Designing a nanobody against a RelE toxin

The target is the addiction module toxin RelE from Sphingomonas.

Target sequence: MSRIDWTVPALEDLRAIDRWLHKNATPDVAVSIITRIRARARFLEDFPHGGRPHRDGLRILRVIGTSYLIRYRIVADAVQVLRVHHEREDWFVEP

Starting nanobody, numbered sequentially along the chain: EVQLVESGGGLVQAGGSLRLSCVASGIGANVDDMAWYRQPPGNERDWVATIADDETEYADSVKGRFTVSRDNAKNTLYLQMNSLEPEDTATYYCWDYDKEIWGQGTLVTVSS

This is the structural model for those sequences.
């Protein structure tokens, strides 16, 4: 079972998503989406290789039922959550 | 709906070899981005190997002994297991990264 380490950028991503959803949807939707993202990250405790491999040792895990992705890597016995972003933003990130 | 069905498991002596298959079927089925996992008796499901983006990746415990491959024309994922050890005894599952589904599993028993 792997420890889940949230990087500062990943936590900032969660806060940005939460703010956006409160402004552009409802508080109930915001809570639901943030809860799903956190629960999906906990899935990696038992299944650190559950996200598909991506370039540069990174991995991508889809948050089921949402349009969000978790970008992470495995470091020793920990999963480092690096970013959380909308699936359409993924193609704008250059290596 | 997509289904994954593993086969090829069985009883084998230590030092032996087996080849597992995982067939993906149903509308939209493919074996583009897949993994093998295994669950030893009484233990958690452990990652074994991945094939995705034309790259392969292996757990340290199986490197050099196991080879993952696929045949896209047959929608089939393979795991070639050589130099089997009793510690390789487990139920082996295939996993589809895109659809996030498991197969039913196939039992491999390696006798000493």
């Amino acid at each position: 079972m792997s420890r889940i380490d949230w990087t500062v950028p990943a936590l900032e991503d969660l806060r940005a998503i939460d703010r956006w959803l409160h402004k552009n949807a409802t508080p109930d939707v915001a809570v639901s989406i943030i809860t799903r993202i956190r629960a999906r990250a906990r899935f990696l405790e038992d299944f650190p290789h559950g996200g598909r491999p991506h370039r540069d040792g990174l991995r991508i895990l889809r948050v089921i039922g949402t349009s969000y992705l978790i970008r992470y890597r495995i470091v020793a016995d920990a999963v480092q959550v690096l970013r959380v972003h909308h699936e359409r933003e993924d193609w704008f990130v250059e290596p | 709906e997509v289904q994954l069905v593993e086969s090829g498991g069985g009883l084998v002596q230590a030092g032996g070899s087996l080849r597992l298959s995982c067939v993906a079927s149903g509308i939209g089925a493919n074996v583009d981005d897949m993994a093998w996992y295994r669950q030893p008796p009484g233990n958690e499901r452990d990652w074994v190997a991945t094939i995705a983006d034309d790259e392969t990746e292996y757990a340290d415990s199986v490197k050099g002994r196991f080879t993952v491959s696929r045949d896209n024309a047959k929608n089939t994922l393979y795991l070639q297991m050589n130099s089997l050890e009793p510690e390789d005894t487990a139920t082996y599952y295939c996993w589809d990264y895109d659809k996030e589904i498991w197969g039913q599993g196939t039992l491999v028993t390696v006798s000493s």

All structures and binding changes here come from computer predictions, not measurements.

The first mutant changed the binder's aspartate 98 to glutamine, in CDR3. It was predicted to bind about as strongly as the parent sequence, which was kept. Asp98 had made a backbone hydrogen bond to the target's Arg62, which Gln98 only grazed, so that bond apparently mattered little here.

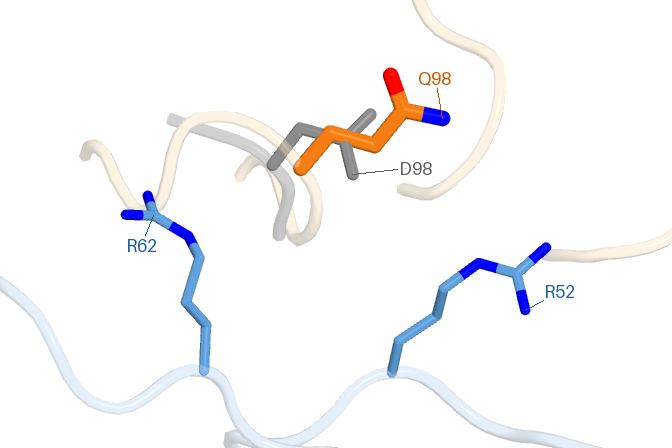
Aspartate 98 to glutamine beside the target's Arg52 and Arg62, with the old side chain gray, the new one orange and target residues blue. The close-ups each come from a single predicted structure, whose polar contacts are dashed; a bond that most other predictions lack is treated as absent in the text.

With alanine 52 to lysine, tryptophan 95 to serine and tyrosine 97 to asparagine, the binder likely ranked below the parent sequence. Ala52 had rested against the target's Pro53, and Trp95 had brushed its Gly50. Tyr97 had covered the target from Gly50 to Pro53 and hydrogen-bonded to the His49 backbone. The mutant could not be placed reliably, leaving the cause unclear.

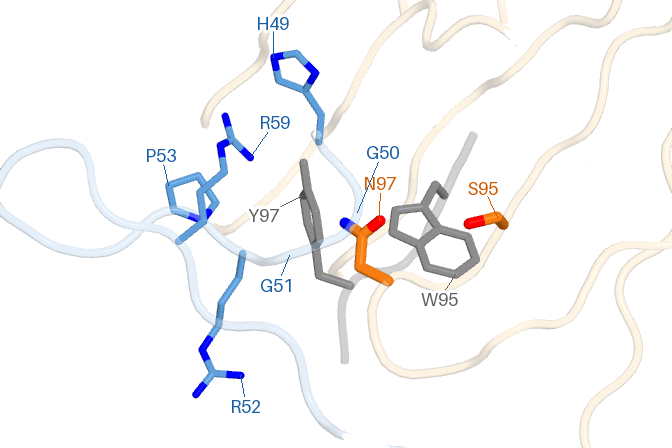
Tyrosine 97 to asparagine and tryptophan 95 to serine near target residues His49 to Pro53.

Under glutamate 57 to aspartate, tyrosine 97 to tryptophan and glutamate 100 to aspartate, predicted affinity went down. Glu57 and Glu100 had formed salt bridges with the target's Arg59 and Arg40. Shorter acids may have struggled to reach, but no dependable structure emerged to check this.

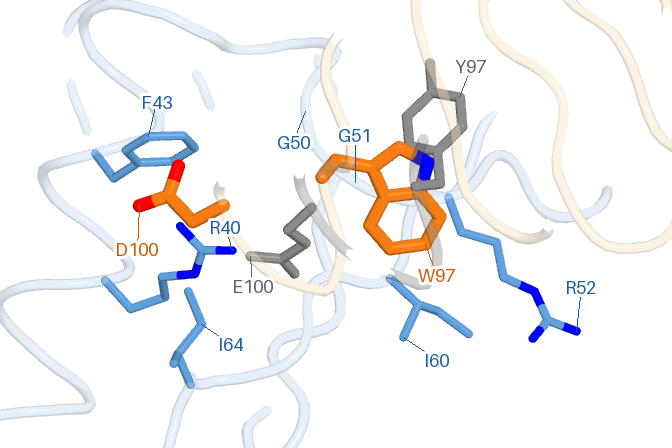
Tyrosine 97 to tryptophan and glutamate 100 to aspartate near the target's Arg40, Gly50, Gly51 and Ile64.

According to the prediction, aspartate 33 to glutamate, aspartate 53 to serine and aspartate 98 to asparagine made the binder worse at holding the target. Asp33 in CDR1 and Asp53 in CDR2 had both paired with the target's Arg52. Disturbing that pairing may have hurt, though the mutant's position was uncertain.

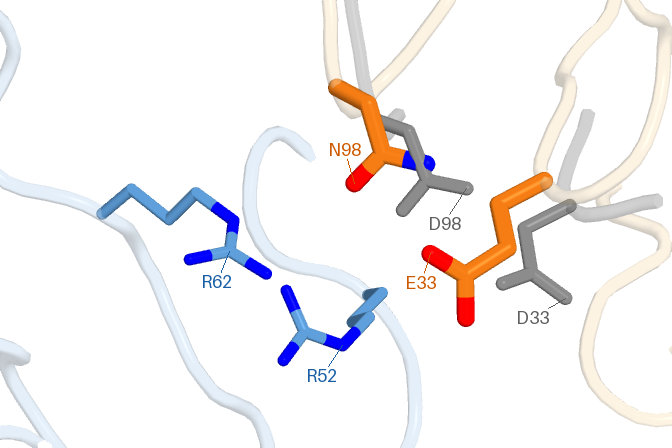
Aspartate 98 to asparagine and aspartate 33 to glutamate beside the target's Arg52 and Arg62.

Next came aspartate 53 to tryptophan, tryptophan 95 to asparagine and aspartate 98 to tyrosine, with a worse computed result than the parent sequence. Rings replaced the acids near the target's Arg52 and Arg62, while the ring near its Gly50 was removed. No clear binding mode showed which mattered.

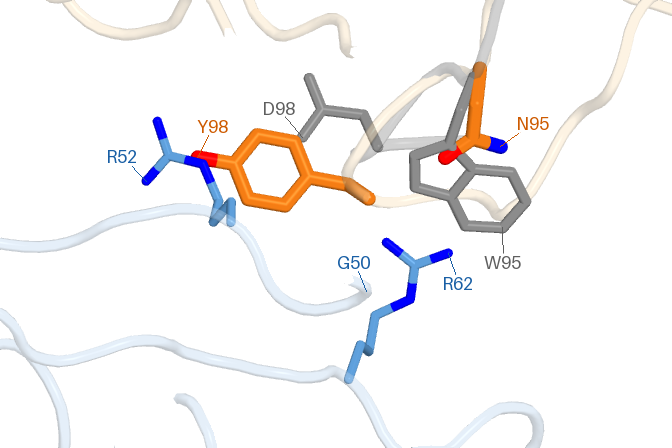
Aspartate 98 to tyrosine and tryptophan 95 to asparagine, overlaid on the parent's pose near the target's Gly50, Arg52 and Arg62.

Introduced alone, tyrosine 97 to threonine produced a predicted loss in binding, and the complex became uncertain. Threonine cannot span the target's His49 to Pro53 as tyrosine had, suggesting that this parent sequence depended on the ring's reach.

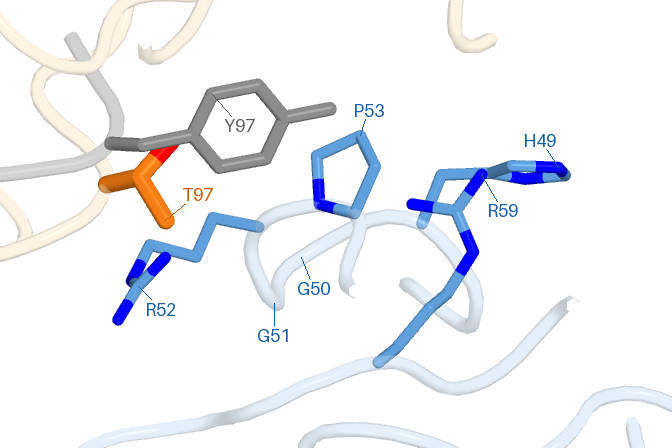
Tyrosine 97 to threonine against target residues His49 to Pro53.

Another mutant combined aspartate 33 to phenylalanine, aspartate 53 to glutamate and glutamate 100 to aspartate. It was predicted to bind more weakly than the parent sequence. Each replacement altered a salt bridge to the target's Arg52 or Arg40, but without a trustworthy structure none could be singled out.

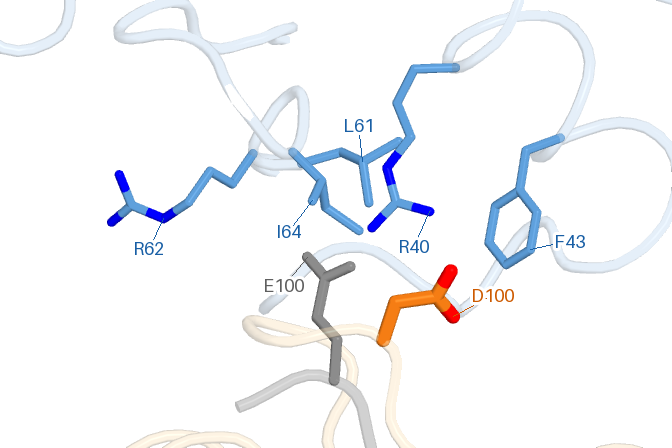
Glutamate 100 to aspartate near the target's Arg40, Arg62 and Ile64.

With aspartate 33 to serine, threonine 50 to asparagine and aspartate 53 to phenylalanine, the binder likely ranked above the parent sequence, and it became the new parent. Ser33 lay against the target's Arg52 and Phe53 against its His54, in place of the salt bridges. Asn50 kept threonine's contact with the target's Pro53 and added a hydrogen bond to its Arg59. Elsewhere, the binder's Tyr37 left the target's Phe47, and Glu100 traded the target's Arg40 and Ile64 for a salt bridge with Arg62. The gain could not be assigned to one replacement.

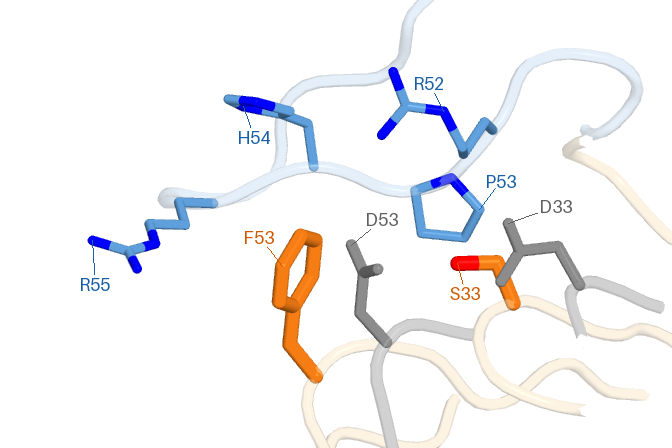
Aspartate 53 to phenylalanine and aspartate 33 to serine beside the target's Arg52, Pro53 and His54.

Under serine 33 to glutamine, tyrosine 97 to tryptophan and glutamate 100 to tryptophan, computed affinity fell sharply. All three side chains grew, and the acid paired with the target's Arg62 disappeared. Crowding was plausible, although the model settled on no convincing arrangement.

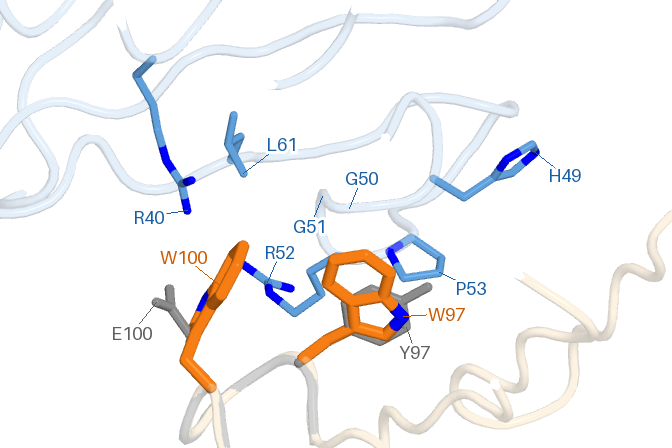
Tyrosine 97 and glutamate 100 each changed to tryptophan, overlaid on the parent's pose near the target's Arg40, Gly50 and Leu61.

According to the prediction, glutamate 100 to glutamine alone made the binder far better at holding the target, and it was carried forward. Instead of the salt bridge to the target's Arg62, Gln100 hydrogen-bonded to that residue's backbone and to Arg40, and nestled against Ile64. An amide both donates and accepts hydrogen bonds, and is easier to bury than a charge, which probably suited this mixed surface. The binder's Tyr37 and Arg45 also gained contact with the target's Phe47, and Trp95 with its Phe43.

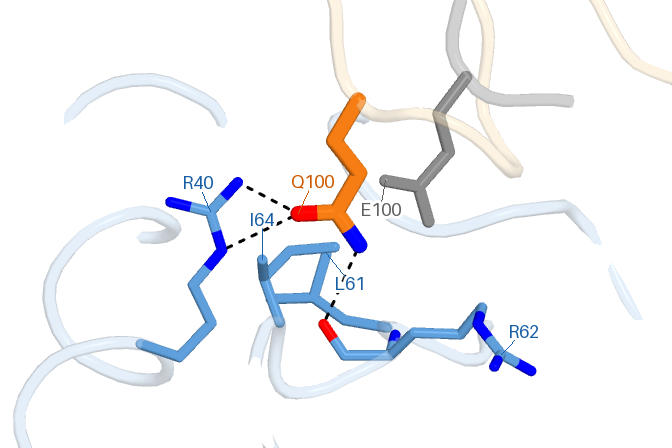
Glutamate 100 to glutamine among the target's Arg40, Leu61, Arg62 and Ile64.

Alanine 52 to proline, tyrosine 97 to leucine and aspartate 98 to serine together gave a far worse predicted result than the parent sequence. Asp98 had been only loosely engaged, whereas Ala52 and Tyr97 had both met the target's Pro53. Proline might have distorted CDR2, and leucine could not supply tyrosine's hydrogen bond, but the structure was too uncertain to tell.

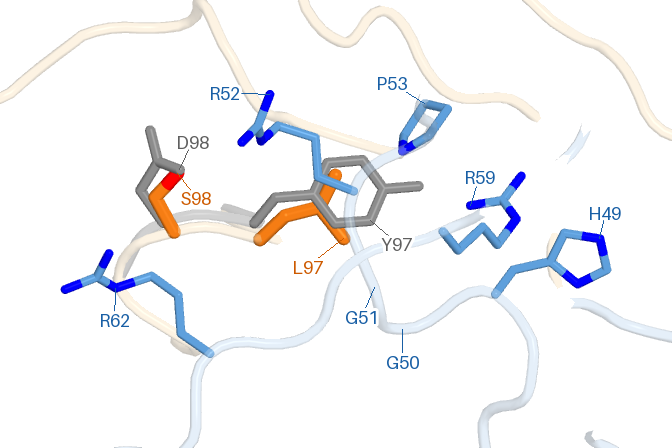
Tyrosine 97 to leucine and aspartate 98 to serine, overlaid on the parent's pose near the target's His49 to Pro53 and Arg62.

Introduced into the parent sequence, phenylalanine 53 to aspartate, glutamate 55 to isoleucine and tyrosine 97 to threonine produced a predicted gain in binding, and all were kept. Phe53 had by then only skimmed the target's Arg52, and Asp53 restored the salt bridge. Glu55 had lacked a stable partner, whereas Ile55 sat against the target's Pro53 and His54. The smaller Thr97 retained contact with just the target's Gly50 and Gly51. The binder's Asn50 left the target's Pro53 and Arg59 to bond with the His49 backbone, which Tyr97 and Tyr37 had previously held, and Trp95 closed in on the target's Gly50. Thr97 had lowered predicted binding on its own earlier, so these neighbors may now have covered for the missing ring.

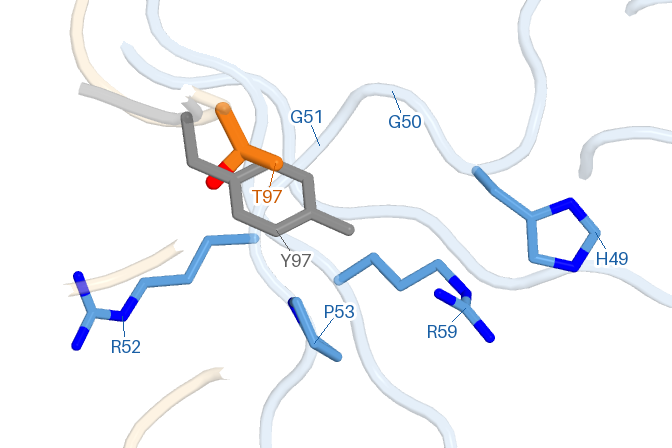
Tyrosine 97 to threonine beside target residues His49 to Pro53.

The following mutant changed only asparagine 50 to phenylalanine. It was predicted to bind far more weakly than the parent sequence. Phe50 touched the target's Pro53 but gave up the hydrogen bond to its His49 backbone, and the binder's Tyr37 lost its bond to the target's Gly50 backbone. Nonpolar bulk seemed a poor substitute for a small polar group here.

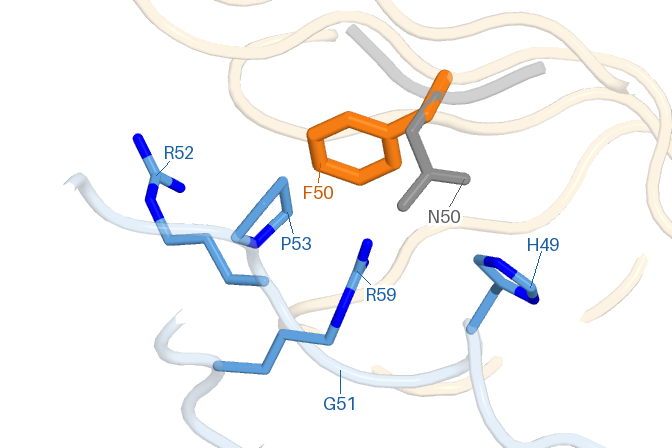
Asparagine 50 to phenylalanine near the target's His49, Pro53 and Arg59.

With aspartate 32 to threonine, alanine 52 to proline and aspartate 98 to serine, the binder likely ranked far below the parent sequence. Asp32 had been marginal, but Asp98 now formed a salt bridge with the target's Arg52, which serine cannot do. That loss or the proline could have been responsible, and the unresolved complex did not distinguish them.

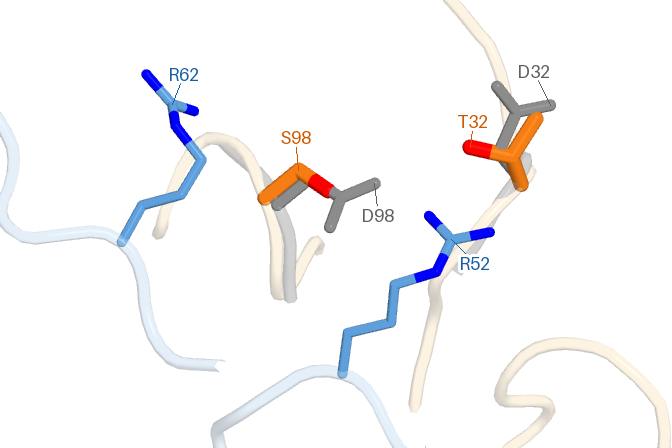
Aspartate 98 to serine and aspartate 32 to threonine, overlaid on the parent's pose near the target's Arg52 and Arg62.

Under serine 33 to aspartate, asparagine 50 to aspartate and alanine 52 to valine, predicted affinity dropped steeply, with no reliable placement. Asp50 lacked the amide that could donate a hydrogen bond to the target's His49 backbone. Extra charge beside the target's Arg52, or extra bulk against its Pro53, may also have contributed.

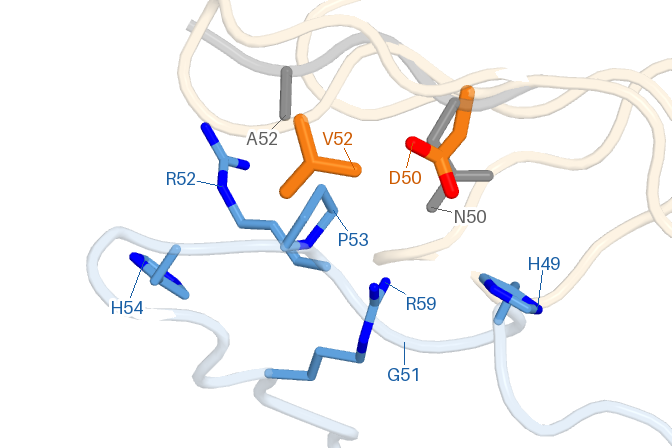
Asparagine 50 to aspartate and alanine 52 to valine, overlaid on the parent's pose near the target's His49 and Pro53.

According to the prediction, asparagine 50 to leucine, aspartate 53 to leucine and isoleucine 55 to aspartate made the binder far worse at holding the target. Leu50 exchanged the bond to the target's His49 for contact with its Pro53. Leu53 lost the salt bridge to the target's Arg52, and Asp55 found no lasting partner. A new contact between the binder's Thr97 and the target's Arg52 evidently did not compensate.

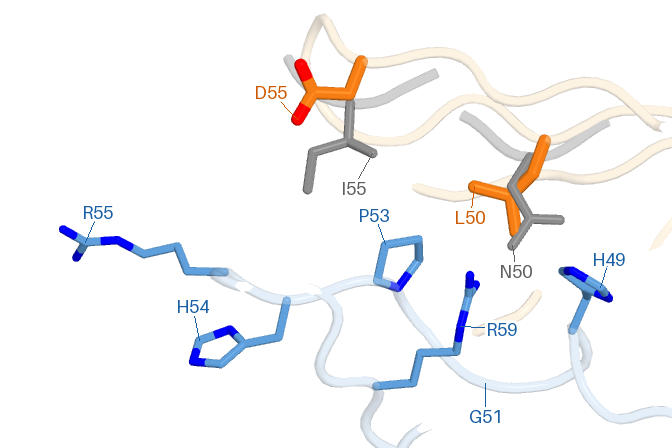
Asparagine 50 to leucine and isoleucine 55 to aspartate near the target's His49, Pro53 and His54.

The best design carried Ser33, Asn50, Ile55, Thr97 and Gln100, with Asp53 restored. It was predicted to bind far better than the start, with a confidently modelled interface.

Final sequence: EVQLVESGGGLVQAGGSLRLSCVASGIGANVDSMAWYRQPPGNERDWVANIADDITEYADSVKGRFTVSRDNAKNTLYLQMNSLEPEDTATYYCWDTDKQIWGQGTLVTVSS

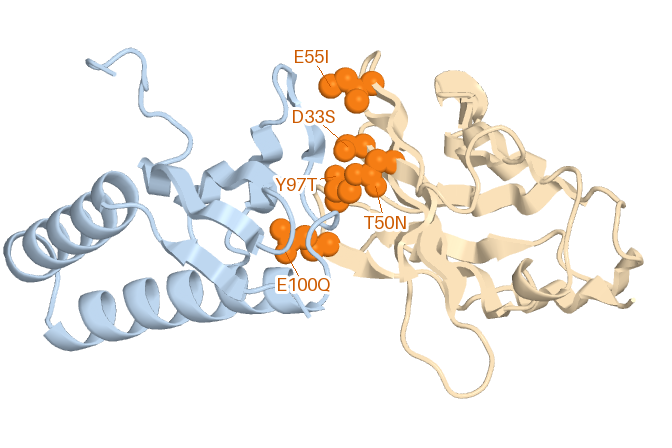
The final complex, with the target pale blue, the binder pale orange and side chains that differ from the start as orange spheres.

Against this target, the predictions favor a neutral amide at binder position 100, reaching the target's Arg40, Leu61, Ile64 and Arg62 backbone. At binder position 50 they favor a small, uncharged polar side chain, with asparagine bonding to the target's His49 backbone. These positions have the clearest support from single replacements.

The rest of the favored interface sets the binder's Asp53, Asp98 and Ser33 around the target's Arg52, and Glu57 opposite its Arg59. The binder's small Ala52 and nonpolar Ile55 cover the target's Pro53 and His54. Its aromatic Tyr37, Trp47, Trp95 and Trp102 meet the target's Phe43, Phe47, His49 and Gly50.

The predictions argue against a bulky nonpolar residue at binder position 50, and against shrinking Tyr97 without support from neighboring residues. Enlarging Ala52 or removing Trp95 also looks risky, though both were tried only in combinations. Despite the target's many arginines, acids are not favored everywhere: the best design had shed them at binder positions 33, 55 and 100.